Q: The target is the archaeal chemotaxis protein CheY, and the site mixes exposed leucines with acidic and basic side chains. How does a binder cover the greasy part while satisfying the charges around it?

The target: MAKILVVDDSFEDLSAIKQALVKEKHVVTTATNGAQALDVVKATTFDLILLDIKMPTLSGYDLFRLLKEKLNGRTKIVFISIVPKGEVDGSGISGFIQKPFSQKSLADGVKKALGNK

The starting design, a 72-residue minibinder: MASEREVRRRARRLMRRHRRMARRLREERRERISDAEVRDLFFRIARFSFDLSDADAQRIADYMLRAFKAAQ

A: It lays its helices across the site, with nonpolar side chains against the target's Leu58 and Leu66 and arginines facing the target's Asp39, Asp62 and Glu69. All structures and binding outcomes here are computed, and none is confirmed by experiment. Each design is compared with its parent, the best design so far.

Q: What about glutamine in place of the binder's Glu28, which grazes the target's Thr57?

A: Predicted binding is about the same, so the parent stays. Gln28 grazes Thr57 too, suggesting that the charge matters little here.

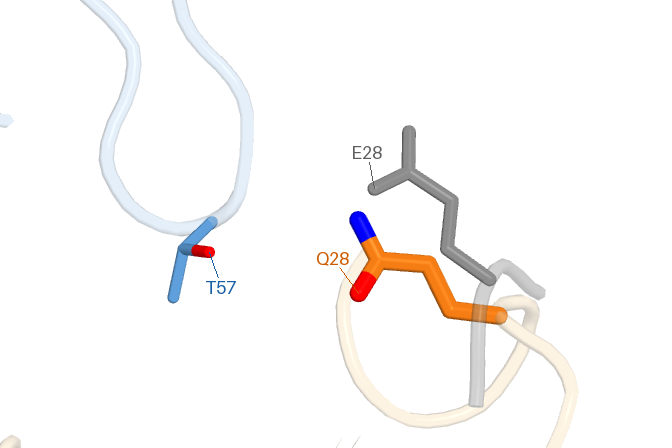
Glutamine in place of Glu28 beside Thr57, with the old side chain gray, the new one orange and target residues blue. Dashes in these pictures mark polar contacts in a single prediction; some don't hold up in repeat predictions, and the text doesn't count them.

Q: And tyrosine in place of Arg24? The arginine forms a salt bridge with the target's Asp62 and a hydrogen bond to the backbone of its Thr57.

A: This is a far poorer predicted binder, with no reliable placement on the target. Tyrosine can donate a hydrogen bond, but probably cannot make up for the lost charge.

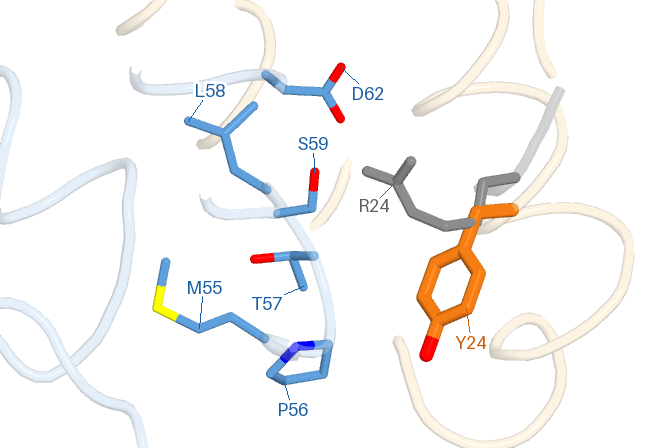
Tyrosine in place of Arg24, near the target's Thr57 and Asp62.

Q: Suppose aspartate goes in place of Glu28, at the edge of the target's Thr57, and asparagine in place of Phe48, which rests on the target's Leu38, Val41, Leu66, Leu67 and Lys70?

A: Predicted affinity is much lower, and the binding position is uncertain. A small polar amide seems ill suited to that nonpolar patch, though the two mutations cannot be separated.

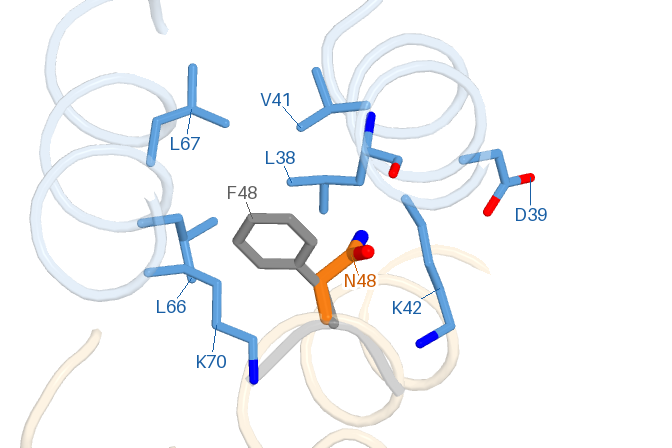
Asparagine in place of Phe48, overlaid on the parent's pose near the target's Leu38, Val41, Leu66 and Leu67.

Q: How does methionine fare in place of Arg24, the partner of the target's Asp62 and Thr57?

A: It is expected to hurt, and no dependable pose emerges. Methionine is long and flexible like arginine, so reach alone appears insufficient.

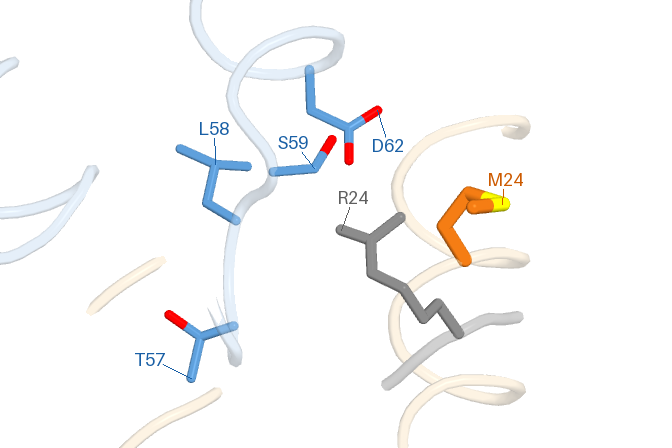
Methionine in place of Arg24, near the target's Thr57, Ser59 and Asp62.

Q: And leucine in place of Arg24, facing those same residues?

A: Predicted binding is weaker, again without a settled pose. Leucine suits a helix but offers nothing to a carboxylate or a backbone carbonyl, which likely explains the loss.

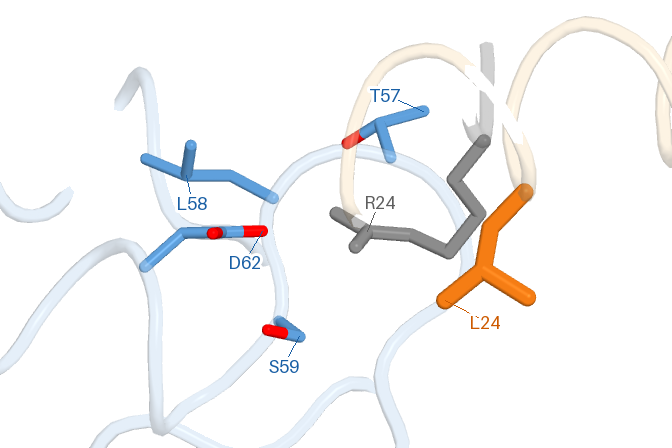
Leucine in place of Arg24, near the target's Leu58 and Asp62.

Q: What of histidine in place of Met21, which lies against the target's Leu58 and Asp62, with tyrosine in place of Phe48 on the nonpolar patch?

A: The design is a poorer predicted binder, and its placement is unclear. Both mutations put polar atoms beside target leucines, so either could be responsible.

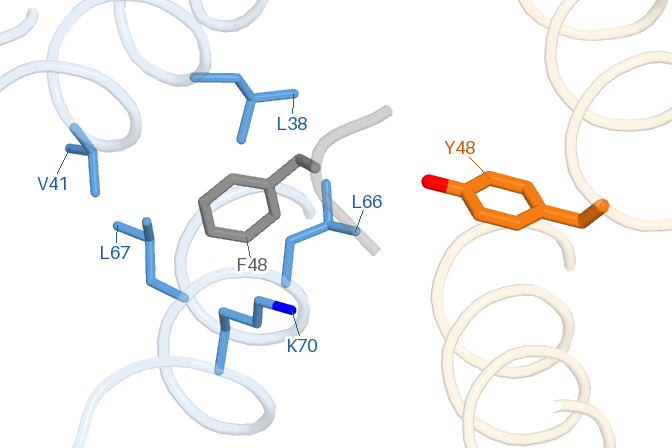
Tyrosine in place of Phe48, overlaid on the parent's pose near the target's Leu38, Leu66 and Lys70.

Q: Take arginine in place of both Glu27 and Ala70 of the binder. Neither has a steady contact with the target.

A: Predicted affinity is essentially unchanged, and the parent remains. Neither arginine finds a lasting partner, so positive charge away from the interface seems to add little.

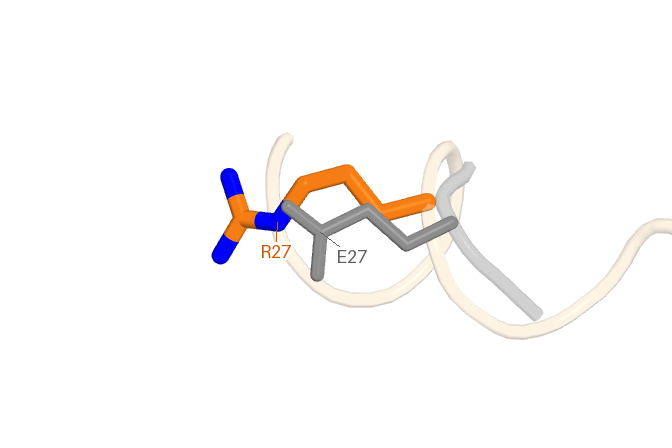
Arginine in place of Glu27, with no target residue close enough to draw.

Q: What follows from valine in place of Arg24 and leucine in place of Phe48, the residues meeting the target's Asp62 and its nonpolar patch?

A: Predicted binding is far weaker, with no trustworthy pose. Valine cannot form the salt bridge, and leucine may underfill the patch, but their shares are unknown.

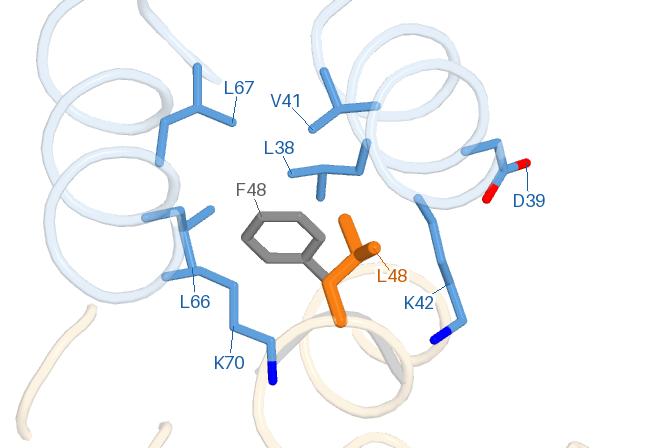
Leucine in place of Phe48, overlaid on the parent's pose near the target's Leu38, Val41 and Leu67.

Q: Consider histidine in place of Leu25, which sits on the target's Thr57, and lysine in place of Arg44, which covers the target's Ala35 and pairs with its Asp39.

A: Together they are expected to hurt, and the pose is unresolved. Lysine keeps the charge, so the cause may be the missing guanidinium group, the more polar histidine, or both.

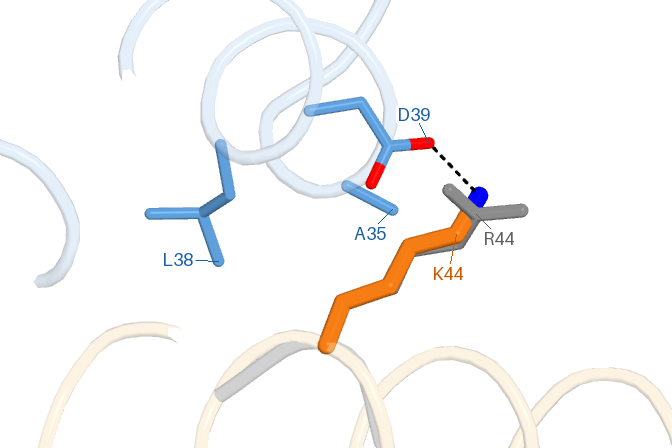
Lysine in place of Arg44, near the target's Ala35, Leu38 and Asp39.

Q: What about leucine in place of Ser49, which only brushes the target's Leu66 and Lys70?

A: This is a better predicted binder and becomes the parent. Leu49 packs against the target's Glu69, plausibly covering surface that serine leaves open. The binder's His18 gains a hydrogen bond to Glu69, and its Glu28 one to the Thr57 backbone. Meanwhile Arg24 loses its bond to that backbone, and Phe48 its contact with Leu66.

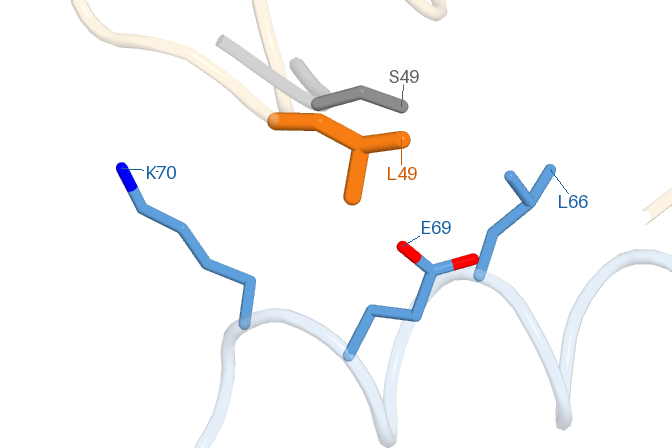
Leucine in place of Ser49, near the target's Leu66, Glu69 and Lys70.

Q: And leucine in place of Met21, against the target's Leu58 and Asp62, plus glutamine in place of Arg24, now bonded to the target's Ser59 and Asp62?

A: Predicted affinity is lower. Leu21 keeps methionine's contacts, while Gln24 only skims Ser59 and Asp62. The lost salt bridge is the likelier cause, consistent with the other substitutions at 24.

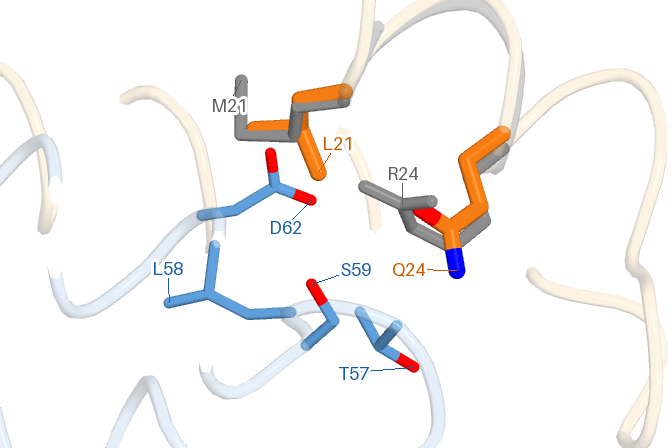
Leucine in place of Met21 and glutamine in place of Arg24, near the target's Leu58, Ser59 and Asp62.

Q: Suppose glutamine goes in place of Glu28, which now touches the target's Pro56 and hydrogen-bonds to its Thr57, and threonine in place of the binder's Ala57, which has no steady contact?

A: Predicted binding is stronger, and both mutations carry forward. Gln28 merely grazes the target's Thr57, and the new threonine stays off the interface. Elsewhere, the binder's His18 gains packing on Glu69 and its Phe48 on Lys42, while its Arg47 loses packing on Lys42. These shifts do not clearly explain the gain or credit either mutation.

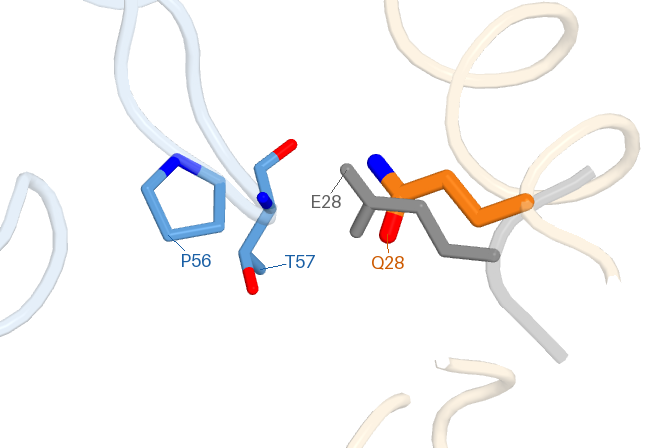
Glutamine in place of Glu28, near the target's Pro56 and Thr57.

Q: How about leucine in place of Ile33, a binder loop residue in slight contact with the target's Thr57?

A: The mutation is expected to help, and this design is the new parent. Leu33 touches Thr57 just as lightly, so the contacts offer no explanation. Leucine may simply fit the loop better.

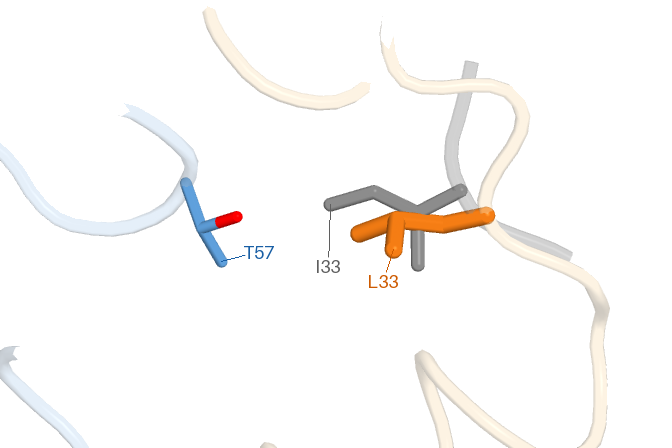
Leucine in place of Ile33, near the target's Thr57.

Q: And isoleucine in place of the binder's Val38, which makes no lasting target contact?

A: Predicted affinity hardly moves, so valine stays. Ile38 also remains clear of the target, where an extra methylene probably matters little.

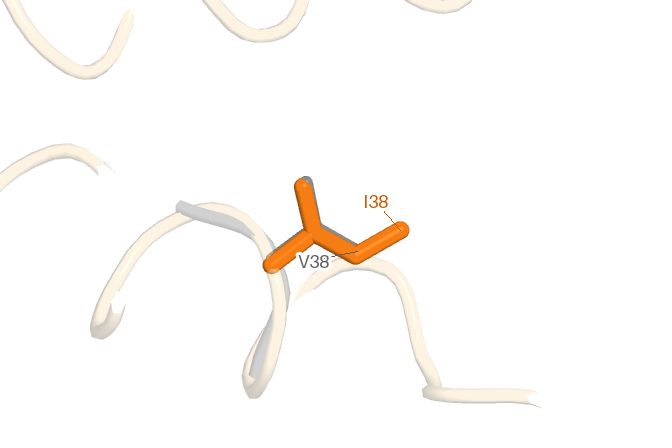
Isoleucine in place of Val38, with no target residue close enough to draw.

Q: What about histidine in place of Arg13 and glutamine in place of Arg47? Arg13 pairs with the target's Glu69, and Arg47 with its Asp39, while also making a backbone hydrogen bond with its Lys42.

A: The result is a much poorer predicted binder. His13 scarcely reaches Glu69, Gln47 keeps only the backbone bond, and the binder's Phe48 and Phe50 lose contacts with Lys42. The lost salt bridges probably account for it, in unknown proportion.

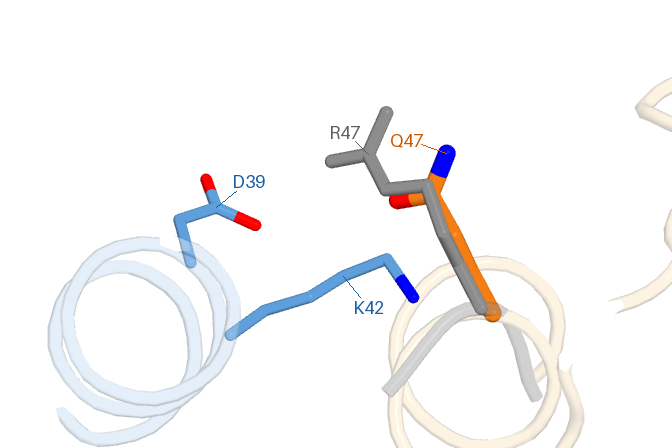
Glutamine in place of Arg47, near the target's Asp39 and Lys42.

Q: And glutamate in place of Arg24, bonded to the target's Thr57 and Asp62, with methionine in place of Arg44, which meets the target's Ala35 and Asp39?

A: Predicted binding is much weaker. Glu24 holds no steady contact and may be repelled by Asp62. Met44 packs on Ala35 and Asp39 but cannot form a salt bridge, so both mutations may contribute.

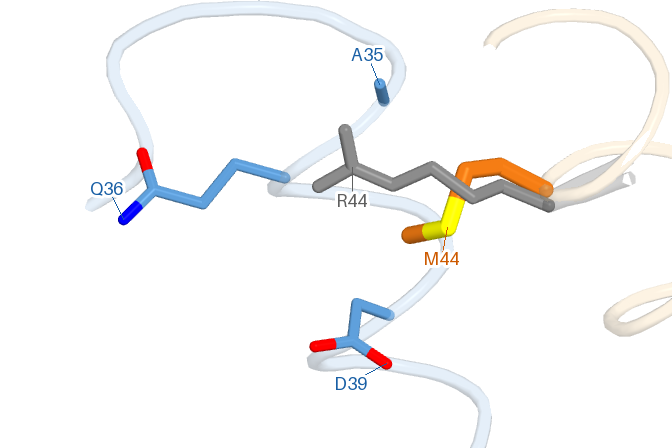
Methionine in place of Arg44, near the target's Ala35, Gln36 and Asp39.

Q: Take methionine in place of Ala22 and glycine in place of Arg32, neither in steady contact with the target.

A: Predicted affinity is higher, and the pair is kept. Neither new residue engages the target, but the binder's Met21 gains contact with Leu66, and its Gln28 packs on Thr57 and hydrogen-bonds to that backbone. Arg13 loses its salt bridge to Glu69. One or both mutations may adjust how the helices sit.

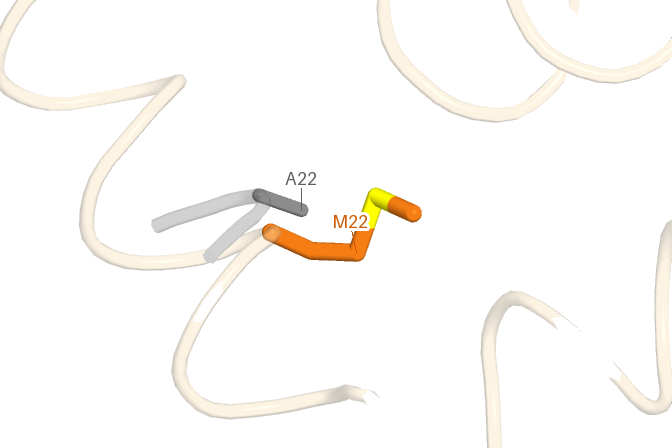
Methionine in place of Ala22, with no target residue close enough to draw.

Q: What about threonine in place of Gln28, with its packing and hydrogen bond at the target's Thr57?

A: Predicted binding stays about level, and glutamine is retained. Thr28 makes no steady contact, suggesting that those interactions contribute little.

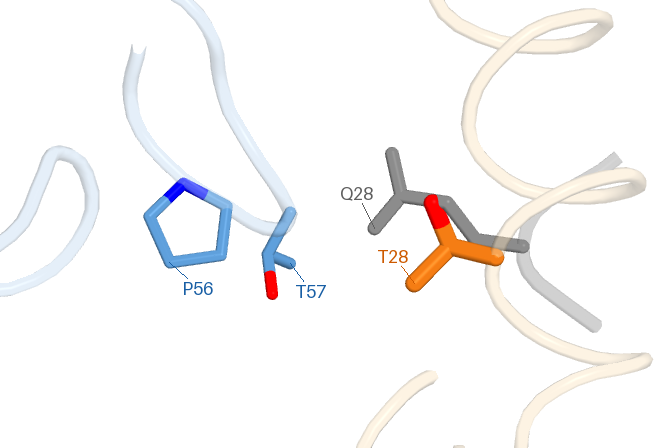
Threonine in place of Gln28, near the target's Pro56 and Thr57.

Q: Which design is best overall?

A: The one that adds Met22, Gln28, Gly32, Leu33, Leu49 and Thr57 to the starting binder. It is a far better predicted binder than the start, with a confidently modelled interface.

Its sequence: MASEREVRRRARRLMRRHRRMMRRLREQRREGLSDAEVRDLFFRIARFLFDLSDADTQRIADYMLRAFKAAQ

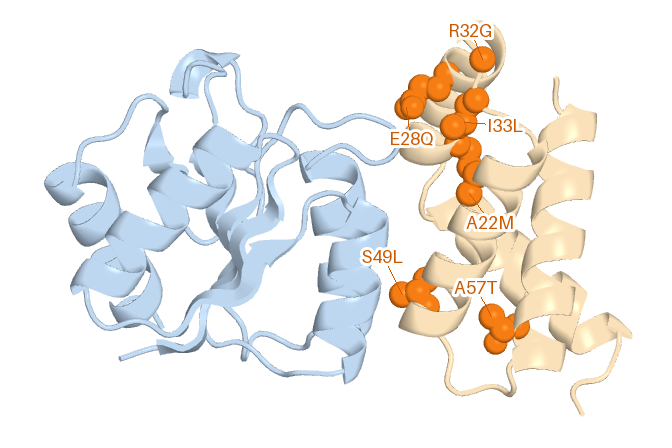
The final complex, with the target pale blue, the binder pale orange and side chains that differ from the start as orange spheres.

Q: So what does this target want from a binder?

A: The predictions favor a nonpolar center bordered by complementary charges. In the center, the binder's Phe48 covers the target's Leu38, Val41 and Leu67, while Met21, Leu41 and Ile45 cover Leu58 and Leu66. At the edges, the binder's Leu25 rests on Thr57 and its Leu49 on Glu69.

The clearest preference is arginine at 24, facing the target's Asp62. The binder's Arg44 and Arg47 pair with Asp39, its Arg17 and His18 meet Glu69, and its Asp51 pairs with Lys70. Position 28 is tolerant, and mutations with little or no target contact can still help.

The predictions argue against neutral or acidic residues at 24. They also disfavor replacing Phe48, Arg44 or Arg47, though that evidence comes only from paired mutations.